The starting design is a 126-residue nanobody, modelled against H/ACA ribonucleoprotein complex subunit 2 from rosids. Every structure here is computed, and every verdict on binding is a prediction drawn from a modelled interface, not a measurement.

Target sequence: MTGEPVNPKAYPLADAQLTTTILDLVQQAANYKQLKRELMKTLNRGISEFVVMAADTEPLEILLHLPLLAEDKNVPYVFVPSKQALGACGVTRPVIACSVTTNEGSQLKSQIQQLKDAIEKLLI

Starting binder: QVQLVESGGGLVQAGGSLRLSCAASGRTFDLFAMGWFRQAQGKEREFVATIFVALGLTYYTNSVKGRFTISRDDATNTVYLQMNSLKPEDTAIYYCAAGEDYYDGPYYSEDEYDYWGQGTQVTVSS

Residues are numbered sequentially along each chain, without an antibody numbering scheme. The binder's CDR3 loop sits at the heart of the interface. Its Tyr103 nestles among the target's Leu39, Leu63, His65, Leu66, Ile96 and Ala97, a largely hydrophobic pocket, while its Asp104 forms salt bridges with the target's Arg37 and Arg93. CDR2 lies along the target's Pro59, Glu61, Ile62 and His65, and CDR1 reaches His65 and Lys41. Each round tests one or more replacements on the best design so far, which we call the template.

Round 1. The binder's Tyr102, in CDR3, rests against the target's loop residues Arg37 and Glu38. What does Y102D mean for binding?

Result: Reduced binding is predicted, and the template stays. The variant has no reliable pose, so there are no new contacts to read. Aspartate probably offers too little surface to stand in for the ring, and its charge may sit badly beside Glu38.

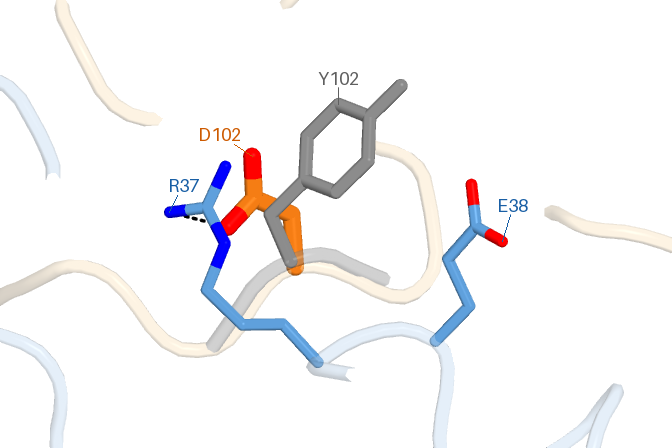
The Y102D site with target Arg37 and Glu38; close-ups show the old side chain in gray, the new one in orange and target residues in blue. Throughout, dashed lines are the polar contacts of just the one model drawn; a bond that most other predictions lack is treated as absent in the text.

Round 2. Pro106, also in CDR3, only grazes the target's Glu58, Pro59 and Ile62. How does P106R rate?

Result: Most likely very beneficial, by the prediction, and it becomes the template. Arg106 lands near the target's Arg93, and a like charge hardly explains a gain. The better clue is that the pose shifts. The binder's Tyr102 now occupies the pocket that held Tyr103, and its Ala54 meets His65, while the salt bridge from its Asp30 to Lys41 disappears. Removing a rigid proline may let the loop settle into a better fit.

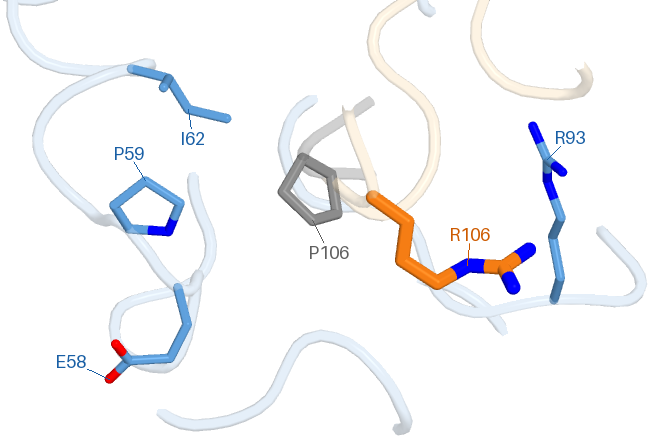
P106R with target Glu58, Pro59, Ile62 and Arg93.

Round 3. The binder's Glu112, late in CDR3, forms a salt bridge with the target's Arg93. Is there any penalty or bonus from E112D?

Result: A large predicted penalty, so the template is unchanged. Asp112 keeps the salt bridge. Elsewhere, the binder's Tyr107 leaves Pro59, its Tyr102 gains a backbone hydrogen bond with Ile96, and its Tyr103 meets Arg37. These mixed changes do not explain so large a drop.

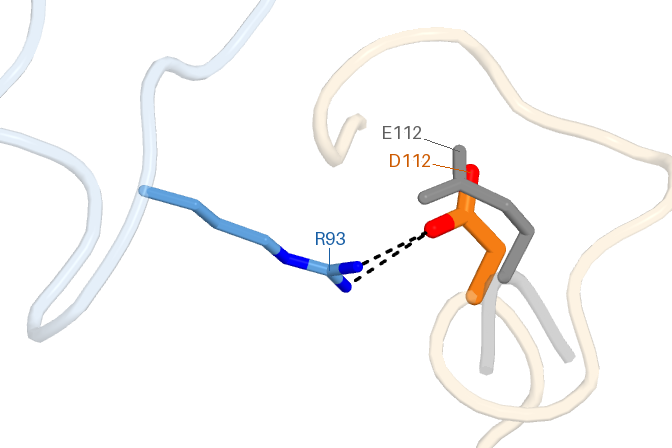
E112D with target Arg93.

Round 4. Tyr102 now packs against the target's Leu39, Met40, Leu63, His65, Leu66, Ile96 and Ala97. It also hydrogen-bonds to His65 and pairs backbone to backbone with Arg37. Does Y102H strengthen, weaken or preserve binding?

Result: It weakens binding greatly, by this estimate, and is dropped. The model cannot place the variant with confidence. Histidine has a ring, but a smaller and more polar one, which probably fills this greasy pocket poorly.

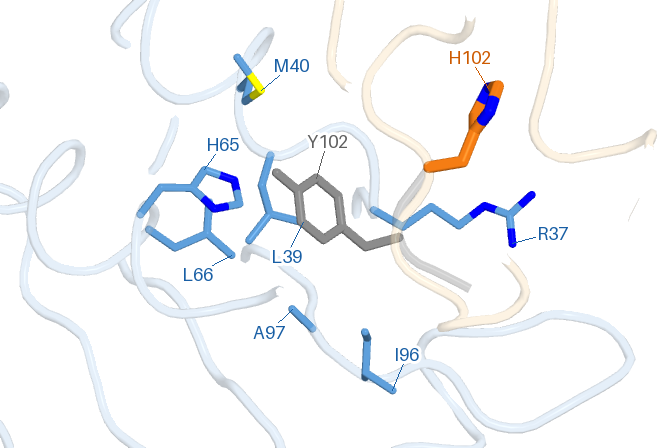
The Y102H site with target Arg37, Leu39, Met40, His65, Leu66, Ile96 and Ala97.

Round 5. The binder's Leu57, in CDR2, touches the target's Glu61. Its Asp101, in CDR3, lies against Arg37 and Glu38, making a salt bridge with the first and facing a like charge in the second. Do L57F and D101W together make the binder stickier?

Result: No, it is predicted to be far less sticky, and neither is kept. Phe57 and Trp101 touch the same residues as their predecessors. Tryptophan removes the repulsion with Glu38 but also the salt bridge to Arg37. That may be a poor trade, though the paired test cannot assign the blame.

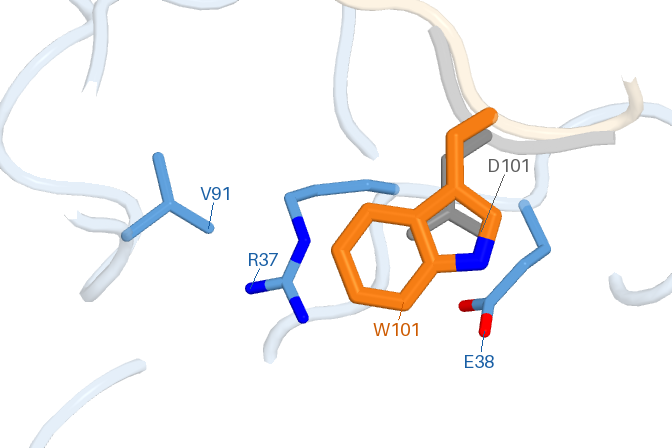
D101W with target Arg37, Glu38 and Val91.

Round 6. The binder's Ala54, in CDR2, sits against Ile62 and His65 on a target helix. What is the consequence of A54P?

Result: Predicted binding is essentially unaltered, and the template keeps alanine. Pro54 holds on to His65 and swaps Ile62 for Met40. One compact nonpolar contact seems about as good as another here.

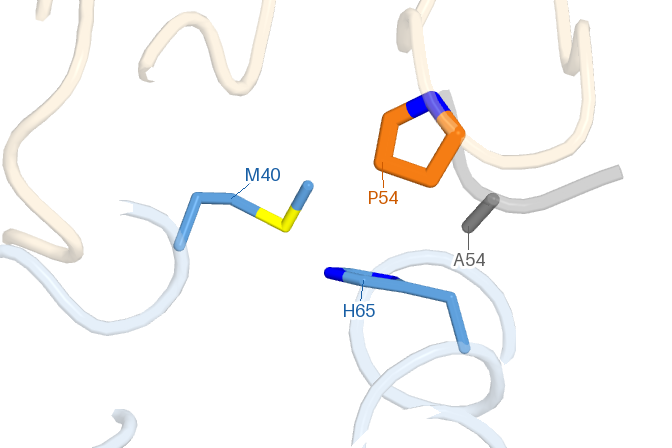
A54P with target Met40 and His65, the old binder laid onto the new pose.

Round 7. The binder's Tyr59, in CDR2, leans on the target's Pro59, while Tyr102 fills the pocket. How does the pairing of Y59I and Y102H rate?

Result: Very harmful, most likely, as modelled, and both are discarded. No dependable pose emerges. Y102H did the same alone, so it could account for the whole loss, and we learn little about isoleucine at 59.

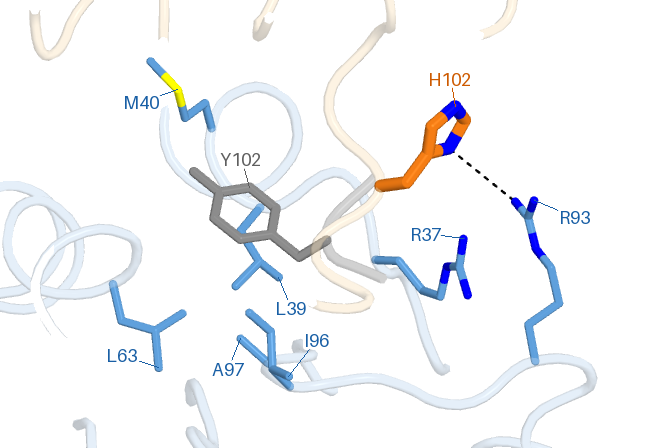
The Y102H site with target Arg37, Leu39, Met40, Leu63, Arg93, Ile96 and Ala97.

Round 8. The binder's Phe32, in CDR1, just brushes the target's Met40 and His65. Any cost or benefit from F32Y?

Result: Neither is predicted, so phenylalanine stays. Tyr32 makes similarly faint contact, now with Met40 and Ile96. The ring is preserved, and the added hydroxyl apparently finds nothing useful to do.

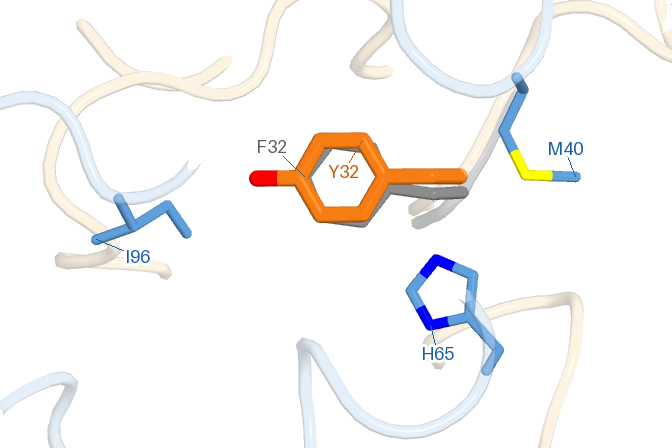
F32Y with target Met40, His65 and Ile96.

Round 9. Next to Tyr102 in its pocket, the binder's Tyr103 packs against the target's Arg93 and makes a backbone hydrogen bond with Ile96. Do Y102H and Y103S together strengthen, weaken or preserve binding?

Result: They weaken it severely, by this estimate, and the template stands. Again the pose is uncertain. Serine gives up a ring that lay against Arg93, but with Y102H present its own effect cannot be separated out.

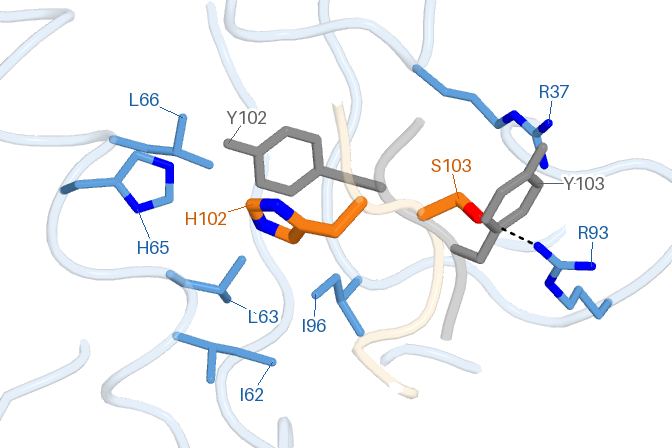
The Y102H and Y103S sites with target Arg37, Ile62, Leu63, His65, Leu66, Arg93 and Ile96.

Round 10. The binder's Phe29, in CDR1, hydrogen-bonds through its backbone to Asn44 on a target helix. Does F29S make the binder stickier?

Result: Yes, stickier in the prediction, and F29S joins the template. Ser29 keeps the backbone bond and adds its own hydrogen bond to Asn44, as does the neighbouring Asp30. In CDR2, Leu55 picks up Glu61 and Ile62 while Leu57 and Tyr59 loosen their hold. A small polar residue plausibly suits the asparagine better than a bulky ring that made no packing contact with the target.

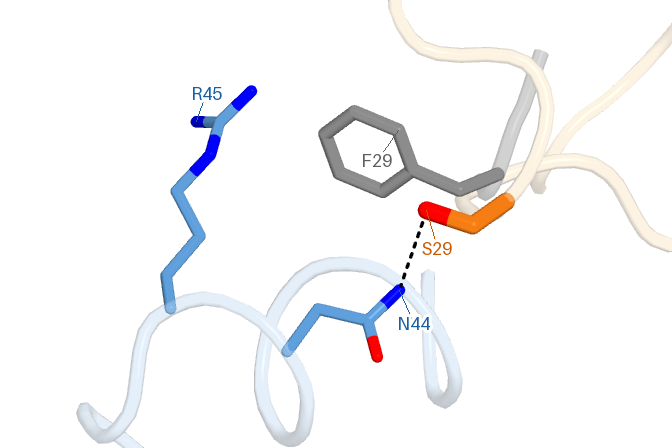
F29S with target Asn44 and Arg45.

Round 11. The binder's Tyr59 is now only in glancing contact with the target's Pro59, and its Glu112 packs against Arg93 and forms a salt bridge with it. What do Y59R and E112D together do to binding?

Result: Enhanced binding is predicted, and both enter the template. Arg59 skims Glu58, Pro59 and Ile62, and Asp112 retains the salt bridge. The binder's Phe32 and Val53 settle onto His65 and its Ala54 moves to Ile62, although the newly gained hydrogen bonds to Asn44 are lost.

Arginine may suit the acidic neighbourhood of Glu58, but no salt bridge appears there. E112D alone fared badly on an earlier template, and Y59R is untested alone, so the credit belongs to the pair in this setting.

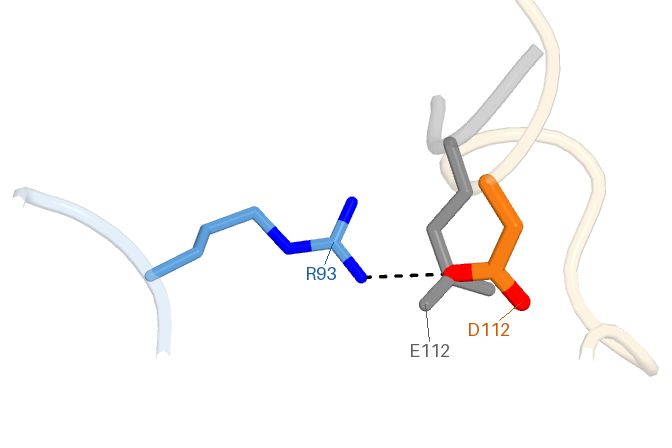
E112D with target Arg93.

Round 12. Tyr102 still fills the pocket and hydrogen-bonds to the target's His65, with its backbone bonded to both Arg37 and Ile96. How does Y102L rate?

Result: Most likely very harmful, the model says, so tyrosine stays. Leu102 keeps only its packing against Leu39 and the backbone bond to Ile96. Being hydrophobic is evidently not enough: leucine seems too short to span the pocket, and it has no hydroxyl to offer His65.

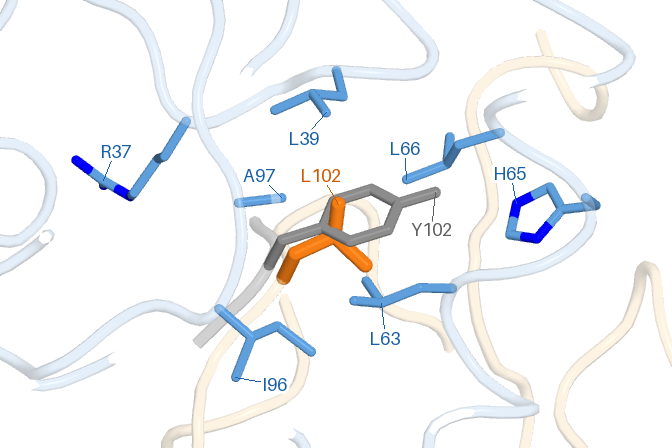
Y102L with target Arg37, Leu39, Leu63, His65, Leu66, Ile96 and Ala97.

Round 13. The binder's Ser29 holds the target's Asn44 through its backbone, and Tyr102 remains in the pocket. Any penalty or bonus from S29A combined with Y102Q?

Result: A heavy predicted penalty, and neither is carried forward. The model finds no pose it trusts. Glutamine can hydrogen-bond but lacks a broad nonpolar face, which makes it the likelier culprit, although S29A is not tested separately.

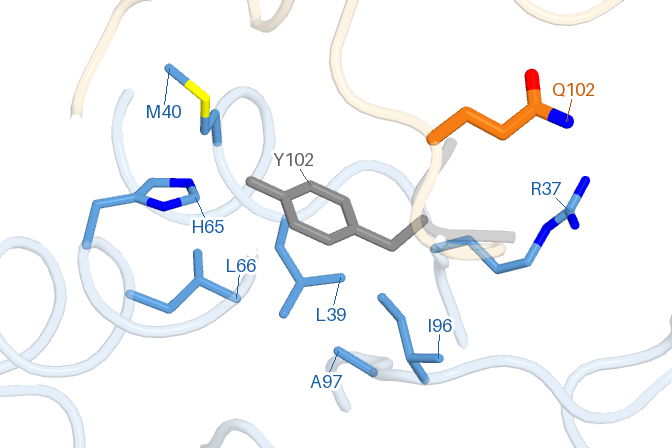
The Y102Q site with target Arg37, Leu39, Met40, His65, Leu66, Ile96 and Ala97.

Round 14. The binder's Val53, in CDR2, rests on the target's His65. Does V53Y strengthen, weaken or preserve binding?

Result: It weakens binding, by this estimate, and valine is retained. Tyr53 makes no lasting contact with the target, and the binder's Phe32 also loses His65, though Ala54 regains it. The larger ring probably cannot fit where valine did and disturbs its neighbours.

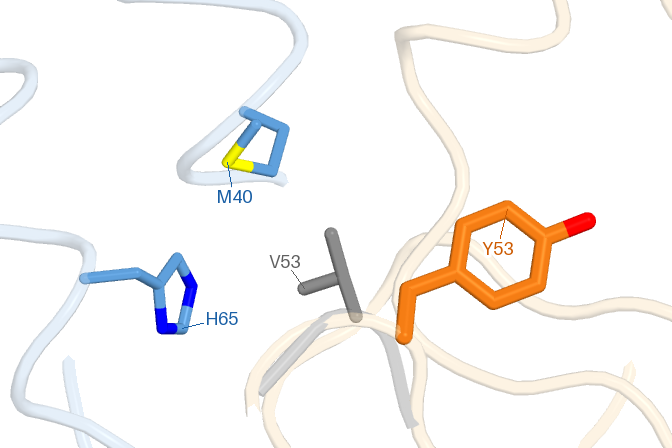
V53Y with target Met40 and His65.

Round 15. Phe32 now packs against the target's Ile62 and His65. Does F32S make the binder stickier?

Result: No, far less sticky in the model, and the template is unchanged. Ser32 has no stable contact with the target. The binder's Val53 comes off His65, Leu57 off Pro59, and Tyr102 stops packing on Ile96. Since tyrosine was tolerated here earlier, the aromatic ring seems to be what matters, perhaps as a support for the surrounding loops.

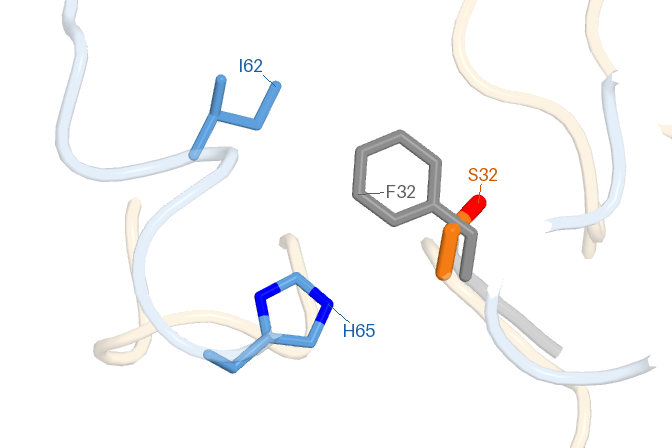
F32S with target Ile62 and His65.

The best design overall is the template from round 11, carrying F29S, Y59R, P106R and E112D. It is predicted to bind far better than the starting design, and its interface is modelled with confidence.

Final binder: QVQLVESGGGLVQAGGSLRLSCAASGRTSDLFAMGWFRQAQGKEREFVATIFVALGLTRYTNSVKGRFTISRDDATNTVYLQMNSLKPEDTAIYYCAAGEDYYDGRYYSEDDYDYWGQGTQVTVSS

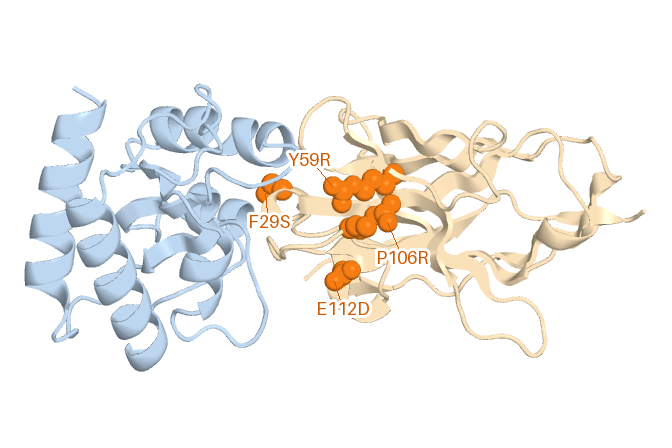
The final complex, with the target in pale blue, the binder in pale orange and side chains that differ from the start as orange spheres.

So what does this target want? Above all, the predictions favor tyrosine at binder position 102, filling the pocket of Leu39, Met40, Leu63, Leu66, Ile96 and Ala97 and hydrogen-bonding to His65. Beside it, the target's Ile62 and His65 suit an aromatic ring at binder position 32 and compact nonpolar residues at 53 and 54, with Phe52 and Leu57 extending the patch.

Around that core, the favored design meets the target's positive charges with acids: Asp30 with Arg45, Glu100 with Lys41, Asp101 with Arg37, Asp104 with Lys83 and Asp112 with Arg93. Most of these pairings are not tested individually. The predictions also prefer serine to phenylalanine at 29 and arginine to proline at 106, while Arg59 and Asp112 are supported only as a pair.

They argue against smaller or more polar substitutes at 102, losing the ring at 32, adding bulk at 53, and combining Phe57 with Trp101.